# A minibinder for 6-phosphogluconolactonase, side chain by side chain

The target is 6-phosphogluconolactonase from Actinomycetota, an enzyme of the pentose phosphate pathway. The site spans a helical stretch, a neighbouring loop and a short piece of strand.

Target sequence: MRHNLEILDDPDAVATRAADEVALHAINAVSDHGRFTFAVSGGHTPWNMLAALATRDLPWQNITVFQVDERVAPDGDPDRNLTHLRESLGAAAAQLVPMPVTDADLEAAAHRYAELLPARFDLVHLGLGPDGHTASLIPGDPVLTVTDRLIALTRPYQGRPRMTLTYPALARADHLIWLITGANKRTPLRKLLAGDSTIPAGRVEAARSFVLADKDAAGS

Starting binder, 64 residues: MPKPPASRDRRVLRAFEATDRELQRMIRRSPDTKERQALGRLHARVRVAHYWYEQGAKRRAAAR

Modelled complex:
């Protein structure tokens, strides 16, 4: 898989550039087929991107937002991606489709979330961990071998199990946009751009991939 | 089947389309990262305005 790379000065420039790109994707999708289906990961830069996007005069009623992954934690917990996703979007009238990580039966909840996913995503936003993970597709976790489900639970990672899109679910993306910032991402970013399948992010397959990195991540 | 836009609206939509094409061309050919970012911001704003003008033109056409 080939990636189109753009290098920007810092994380704020990455967030602003990403918001403009997502806005274009949203407008083009709504113009083309009446809806924009967008899946998002968490992180400081992505939250700033979403806050910037929320100020755009988009057709929000035609936009549906899914989660790429979520920590198993109570509603409102600052460790939840959903807590920050809601705050960042604010009053924007997109339909949020949260991962049901507070249900008593998490395996049944994962199955139900899979039924809500679109046949394809117009756009999926991904991050990159220092260990080369993306989503909650974590090195050494059995989740990396899942081929028959769109949504899966992980073993605890950094103290919490996670619910995540799987490789089959990510393959439903027409476009990927990666936001990658910080010097600790230099090695995994180089591997991602080389198509290195020894990191989980290098195994993601989609039709189009756009990478926005800051200078620290790119080593420039 | 949607009605075609009014003559005045068609002229404005053609201007938006030409502006969109030119901005994309300028972005592709620009060697300067800061210029590309500024043009990209402008392009996103123009595309949003184009979308809403088009929606208005559709409503005006349907009202005829």
């Amino acid at each position: 898989m080939r990636h189109n790379l753009e290098i920007l000065d810092d994380p704020d420039a990455v967030a602003t550039r990403a918001a403009d790109e997502v806005a274009l994707h949203a407008i083009n999708a709504v113009s083309d087929h009446g809806r924009f289906t967008f899946a998002v990961s968490g992180g400081h830069t992505p939250w700033n991107m979403l806050a910037a996007l929320a100020t755009r005069d988009l057709p929000w009623q035609n936009i549906t937002v899914f989660q790429v992954d979520e920590r198993v934690a109570p509603d409102g917990d600052p460790d939840r991606n959903l807590t920050h996703l809601r705050e960042s979007l604010g009053a924007a009238a997109a339909q949020l489709v949260p991962m049901p990580v507070t249900d008593a039966d998490l395996e049944a909840a994962a199955h139900r979330y899979a039924e809500l996913l679109p046949a394809r995503f117009d756009l999926v936003h991904l991050g990159l961990g220092p260990d080369g993970h993306t989503a909650s597709l974590i090195p050494g976790d059995p989740v990396l071998t899942v081929t028959d489900r769109l949504i899966a639970l992980t073993r605890p990672y950094q103290g919490r199990p996670r619910m995540t899109l799987t490789y089959p679910a990510l393959a439903r993306a027409d476009h990927l946009i990666w936001l990658i910032t910080g010097a600790n991402k230099r090695t995994p970013l180089r591997k991602l751009l080389a198509g290195d399948s020894t990191i989980p992010a290098g195994r993601v397959e989609a039709a189009r991939s756009f990478v926005l990195a800051d200078k620290d991540a790119a080593g420039s | 089947m949607p009605k075609p836009p009014a003559s005045r609206d068609r002229r404005v939509l053609r201007a938006f389309e030409a502006t969109d094409r030119e901005l994309q061309r300028m972005i592709r050919r620009s060697p300067d990262t800061k210029e590309r970012q500024a043009l990209g911001r402008l392009h996103a704003r123009v595309r949003v305005a184009h979308y809403w003008y088009e929606q208005g033109a559709k409503r005006r056409a349907a009202a005829r």

The binder meets the site through its second helix. All structures and binding effects here are model predictions, so experiments might show something else. Each round alters the current lead, the best design so far, and is compared with it.

## The target's loop and adjoining helix

Round 1. Would Arg45Asp be a step backward for this binder?

Prediction: No, a large step forward. The binder's Arg45 has no lasting contact with the target, whereas Asp45 forms a salt bridge with Arg56 in the target's loop. Offering that arginine an opposite charge probably explains the gain. This variant becomes the current lead.

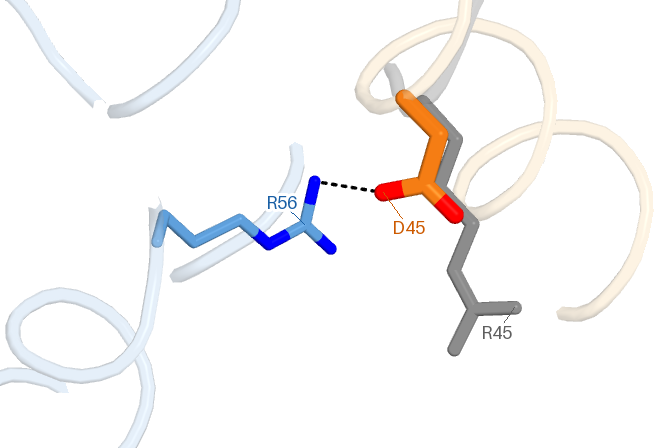
Arg45Asp beside target Arg56, with the old side chain in gray, the new one in orange and the target in blue. These views use one predicted model apiece and draw its polar contacts as dashes; the text counts only contacts that most of the models share.

Round 2. Is binding to the target lower or higher after Tyr51Val?

Prediction: Much lower. The binder's Tyr51 lies against target Ile27, Val30 and Pro59, spanning helix and loop. With valine, the binder cannot be placed reliably. The smaller side chain likely cannot cover this hydrophobic patch as the ring does.

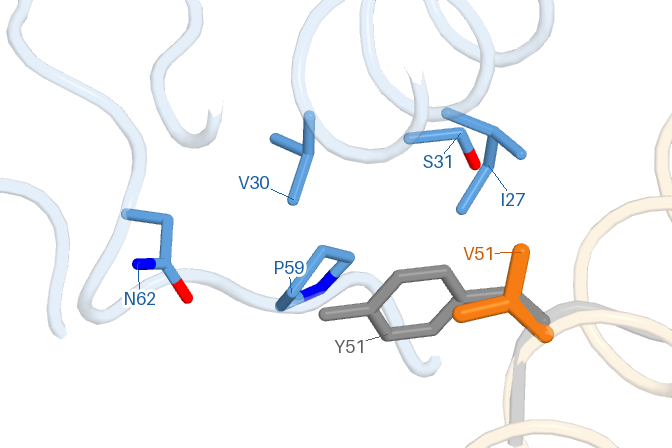
Tyr51Val overlaid on the earlier pose, near target Ile27, Val30 and Pro59.

Round 3. Are Arg47Asn and Trp52Asn together tolerated without loss of affinity?

Prediction: No, modelled affinity falls sharply. The binder's Arg47 rests on target Leu24 and Ile27 and hydrogen bonds to Asn28. Its Trp52 lies against target Asp57 and Pro59 and hydrogen bonds to the Asp57 backbone. The variant has no dependable pose, perhaps because asparagines offer less reach and surface, though the two effects cannot be separated.

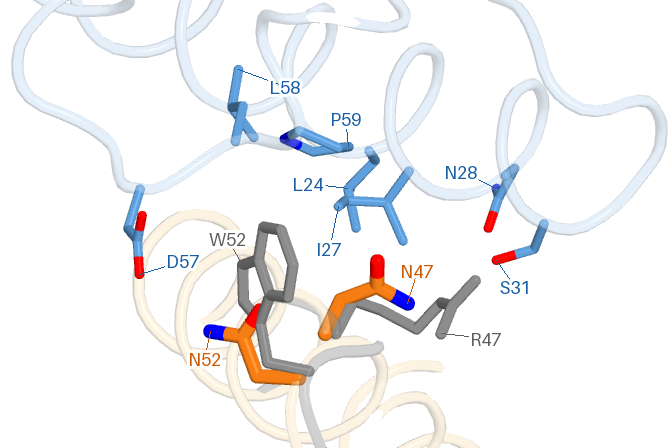
Arg47Asn and Trp52Asn overlaid on the earlier pose, near target Leu24, Ile27, Asn28, Asp57 and Pro59.

Round 4. Would Gln37Met with Val48Tyr set the binder back?

Prediction: Yes, computed binding worsens greatly. In the current lead, Gln37 touches target Leu8, and Val48 sits against target Ile27 and Asp57. The variant's placement is uncertain. Tyrosine may be too bulky for the space between helix and loop, but the methionine could also contribute.

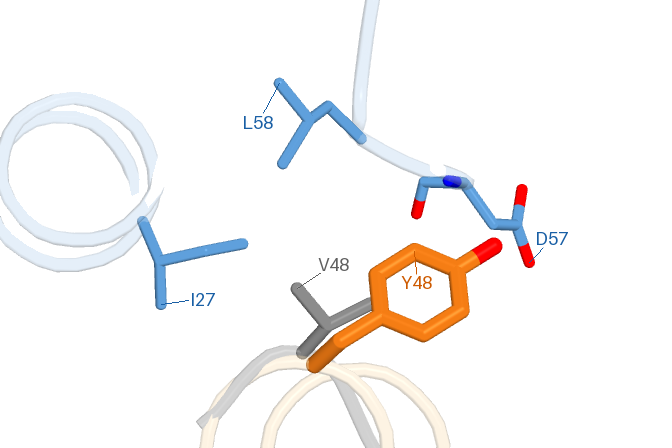
Val48Tyr overlaid on the earlier pose, near target Ile27, Asp57 and Leu58.

## Along the target's helix and strand

Round 5. Is binding weaker or stronger after Arg41Leu and Ala44Asn?

Prediction: Far weaker. The binder's Arg41 forms a salt bridge with target Asp20, despite lying near the positive target Arg56, and its Ala44 fits against target Asp20 and Leu24. No convincing pose remains. Losing the charge, crowding the alanine's spot, or both could be responsible.

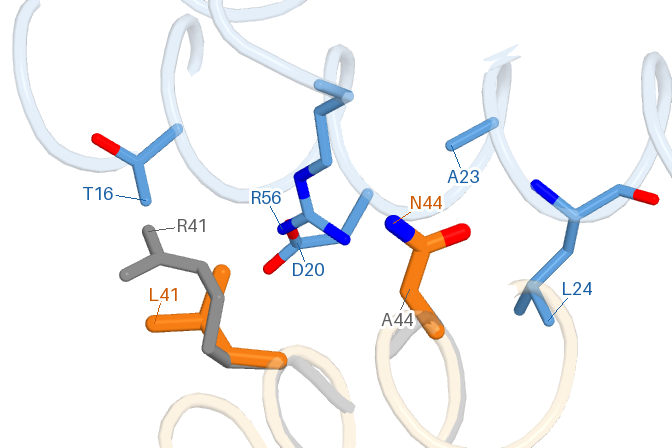
Arg41Leu and Ala44Asn overlaid on the earlier pose, near target Asp20, Leu24 and Arg56.

Round 6. Is Arg47Tyr tolerated without loss of affinity?

Prediction: Yes, with expected affinity about unchanged, but the binder sits differently. Where Arg47 meets target Leu24, Ile27 and Asn28, Tyr47 lies against target Val97, Pro98, Pro100, Tyr113 and Leu116 and hydrogen bonds to the Pro98 backbone. The tie therefore says little about whether tyrosine suits the original site. The current lead keeps Arg47.

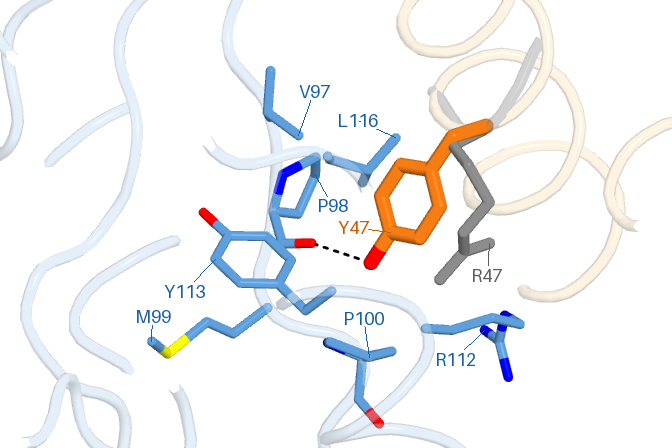
Arg47Tyr with the earlier binder overlaid on the variant's pose, near target Val97, Pro98, Pro100, Tyr113 and Leu116.

Round 7. Would His43Asp be a step backward?

Prediction: Yes, a large one. The binder's His43 leans on target Leu24, and with aspartate there is no trustworthy pose. A carboxylate is costly to strip of water, which probably makes it a poor neighbour for leucine.

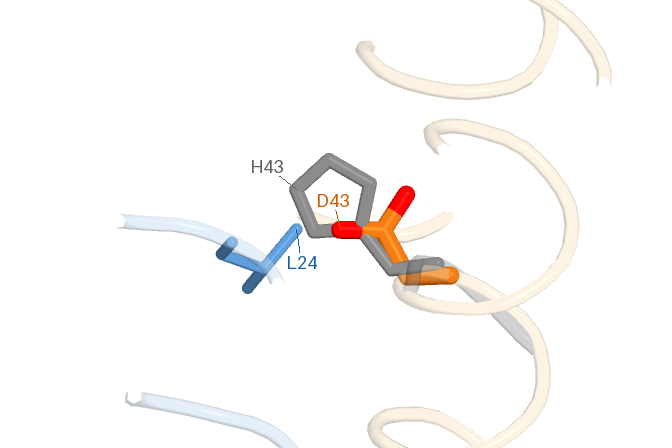
His43Asp beside target Leu24.

Round 8. Is binding lower or higher after Arg41Glu?

Prediction: Much lower. The substitution reverses the charge that pairs with target Asp20, and the binder's position becomes uncertain. Glutamate might seem a good partner for the nearby target Arg56, but the result suggests that complementing Asp20 matters more here.

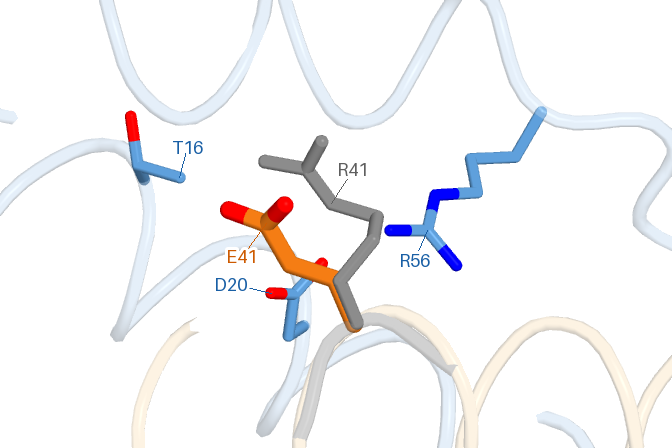
Arg41Glu overlaid on the earlier pose, near target Thr16, Asp20 and Arg56.

Round 9. Can the binder take Gln37Asp without losing affinity?

Prediction: No, much of the computed affinity is lost. Gln37 rests against Leu8 on the target's strand. Asp37 gives up that contact and gains a salt bridge with target Arg17, but also sits near the negative target Glu6. Repulsion and lost packing seem to outweigh the new bridge.

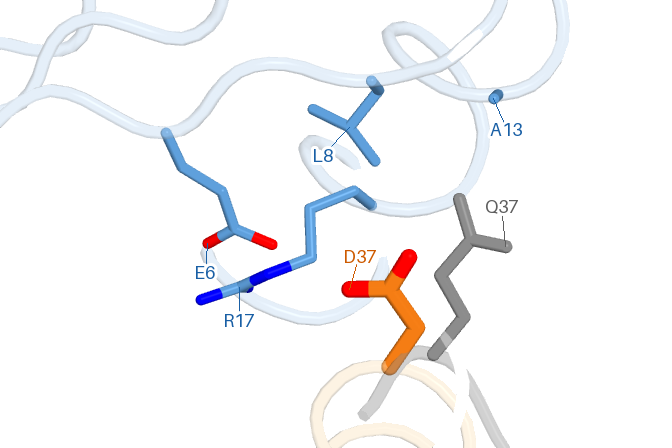
Gln37Asp among target Glu6, Leu8 and Arg17.

Round 10. Would Arg41Val with Asp45Gly be a setback?

Prediction: Yes, modelled binding worsens markedly. The pair removes the side chains that form salt bridges with target Asp20 and Arg56, and no reliable pose emerges. Glycine may also loosen the binder's helix, though each substitution's share is unknown.

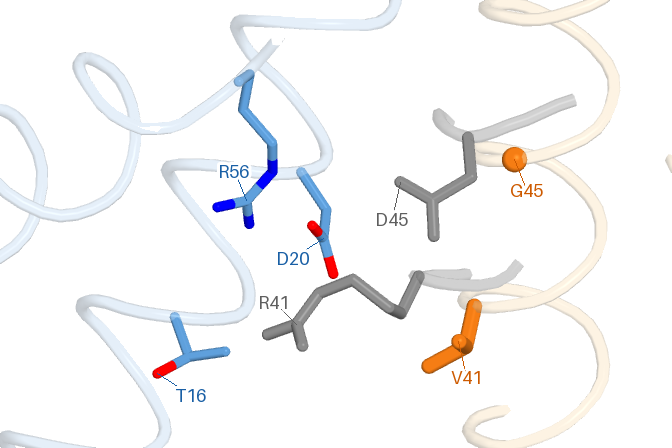
Arg41Val and Asp45Gly near target Thr16, Asp20 and Arg56.

Round 11. Does binding fall or rise with Arg41Asn?

Prediction: It falls steeply. Arginine's salt bridge with target Asp20 is forfeited, and the binder has no clear placement. Asparagine is shorter and neutral, so polarity alone appears insufficient at this position.

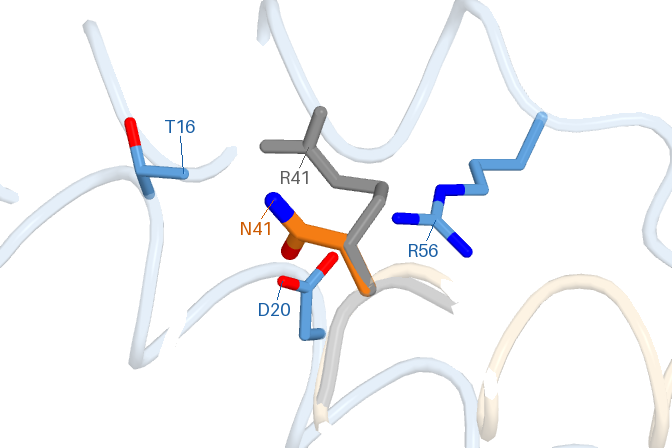
Arg41Asn overlaid on the earlier pose, near target Thr16, Asp20 and Arg56.

## Where the target's helix and loop meet

Round 12. Are Thr33Met and Trp52Asn tolerated without loss of affinity?

Prediction: No, expected affinity drops heavily, and the pose changes. Thr33, in a binder loop, only grazes target Ile7, and Met33 finds no regular partner. Asn52 hydrogen bonds to the backbone of target Leu96, in place of tryptophan's contacts with target Asp57 and Pro59. Losing the large ring is the likelier cause, although it is not tested alone.

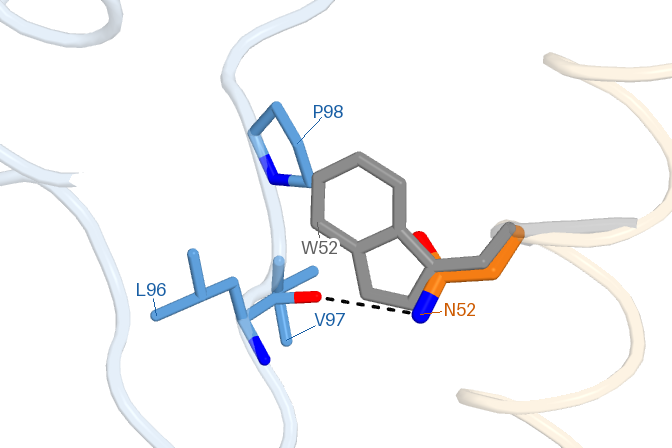
Trp52Asn with the earlier binder overlaid on the variant's pose, near target Leu96, Val97 and Pro98.

Round 13. Would Val48Ile be a step backward for this binder?

Prediction: No, a step forward. Ile48 keeps valine's contacts with target Ile27 and Asp57 and also reaches Arg56 and Leu58, so one extra carbon seems to fill the space better. Elsewhere, binder Lys34 gains a salt bridge with target Asp9 and binder Arg47 a hydrogen bond to target Ser31, while binder Ala44 loses touch with target Leu24. The current lead now carries Asp45 and Ile48.

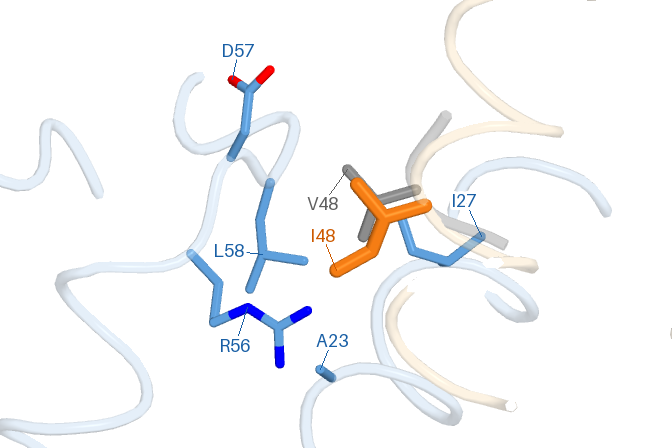
Val48Ile among target Ile27, Arg56, Asp57 and Leu58.

## Across the binder's second helix

Round 14. Is binding lower or higher after Arg36Gln and Arg47Leu?

Prediction: Far lower. The binder's Arg36 forms a salt bridge with target Glu6, while its Arg47 lies over target Leu24 and Ile27 and hydrogen bonds to Asn28 and Ser31. The variant cannot be positioned with confidence. Glutamine lacks the charge and leucine the hydrogen-bonding groups, and either loss might account for the result.

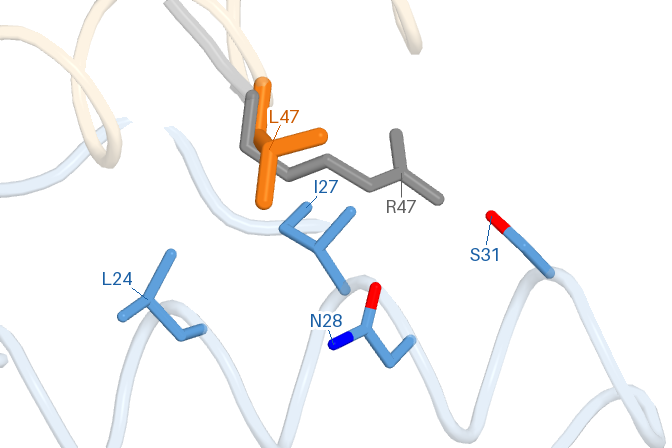
Arg47Leu near target Leu24, Ile27, Asn28 and Ser31.

Round 15. Are Gly40Ile and His43Leu tolerated without loss of affinity?

Prediction: Yes, and modelled affinity even improves. The binder's Gly40 hardly reaches target Asp20, whereas Ile40 rests against target Arg17. Leu43 keeps histidine's contact with target Leu24. Binder Ala44 trades target Asp20 for Leu24, binder Arg47 loses its bond to target Ser31, and binder Arg36 comes near the like-charged target Arg17. Added hydrophobic packing, and perhaps a steadier helix without glycine, may outweigh those costs. Neither substitution can be credited alone, and both join the current lead.

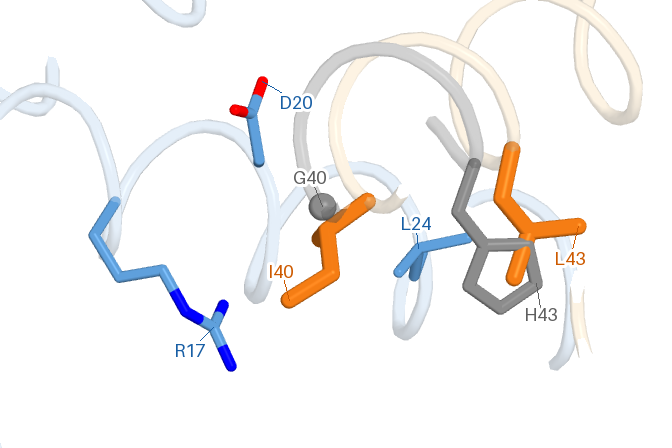
Gly40Ile and His43Leu near target Arg17, Asp20 and Leu24.

Round 16. Would Asp45Glu with Trp52Ile set the binder back?

Prediction: Yes, by a wide margin. In the current lead, Asp45 pairs with target Arg56 and Trp52 covers target Asp57 and Pro59, but the variant has no well-defined pose. Glutamate keeps the charge on a longer arm, while isoleucine lacks both the ring and its hydrogen bond donor. The latter change looks more disruptive, though either could matter.

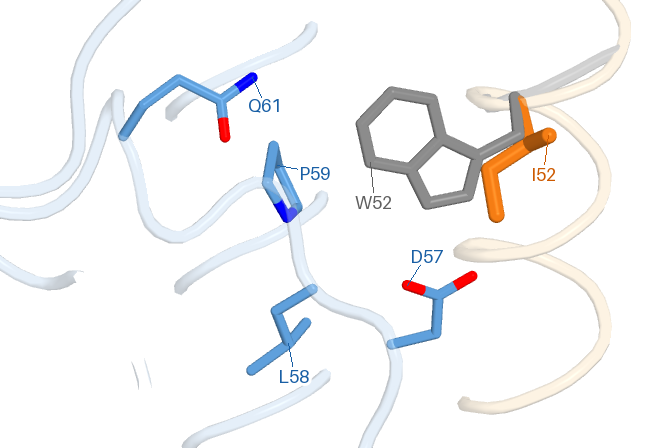
Trp52Ile overlaid on the earlier pose, near target Asp57, Leu58 and Pro59.

Round 17. Is binding lower or higher after Arg41Lys?

Prediction: Neither; essentially the same. Like arginine, Lys41 touches target Asp20 and lies near target Arg56, although it shows no salt bridge. Alongside the other variants here, this suggests that a long, positive side chain matters more than the bridge itself. The current lead keeps Arg41.

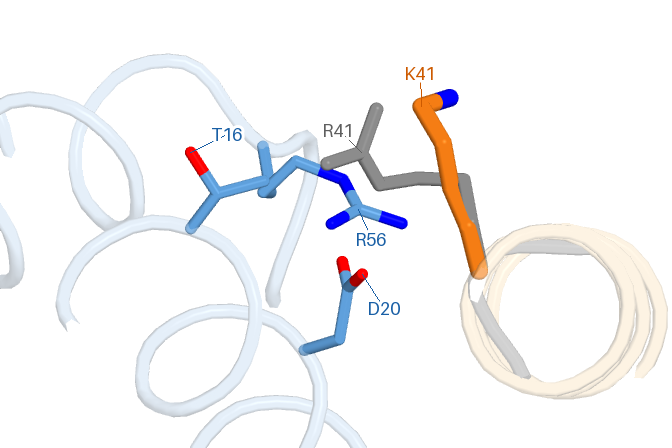
Arg41Lys near target Thr16, Asp20 and Arg56.

## The whole interface

The best design carries Gly40Ile, His43Leu, Arg45Asp and Val48Ile. It is predicted to bind far better than the starting binder, and its interface is modelled with confidence.

Final sequence: MPKPPASRDRRVLRAFEATDRELQRMIRRSPDTKERQALIRLLADVRIAHYWYEQGAKRRAAAR

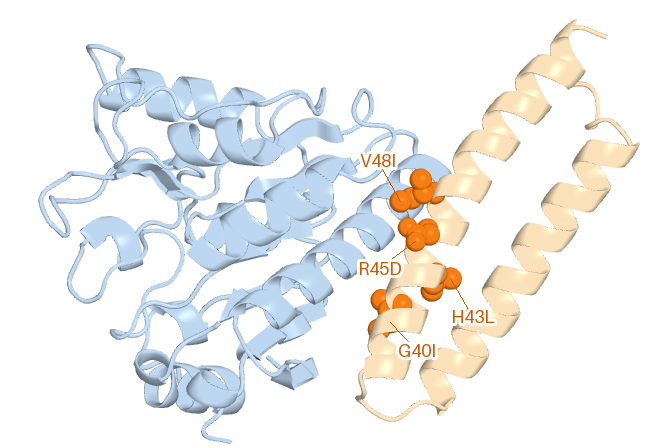
The final complex, with the target in pale blue, the binder in pale orange and the side chains that differ from the start as orange spheres.

The predictions favor a binder helix that lays hydrophobic side chains across the target's helix and loop. Binder Ile48 fits between target Ile27 and the loop, and the ring of binder Tyr51 covers target Ile27, Val30 and Pro59. Binder Trp52 on the loop, Ile40 against target Arg17 and Leu43 against target Leu24 also appear favorable, though their evidence comes from paired substitutions.

Around that core, the predictions favor matched charges: aspartate at binder position 45 for target Arg56, and arginine or lysine at 41 for target Asp20. The best design also keeps Arg36 by target Glu6, neutral Gln37 on target Leu8, small Ala44 on target Leu24, and Arg47 bonded to target Asn28.

The predictions argue against aspartate at binder positions 37 and 43, acidic or neutral replacements at 41, and shrinking Tyr51 to valine. Less certainly, they disfavor a bulky ring at 48 and the removal of Trp52.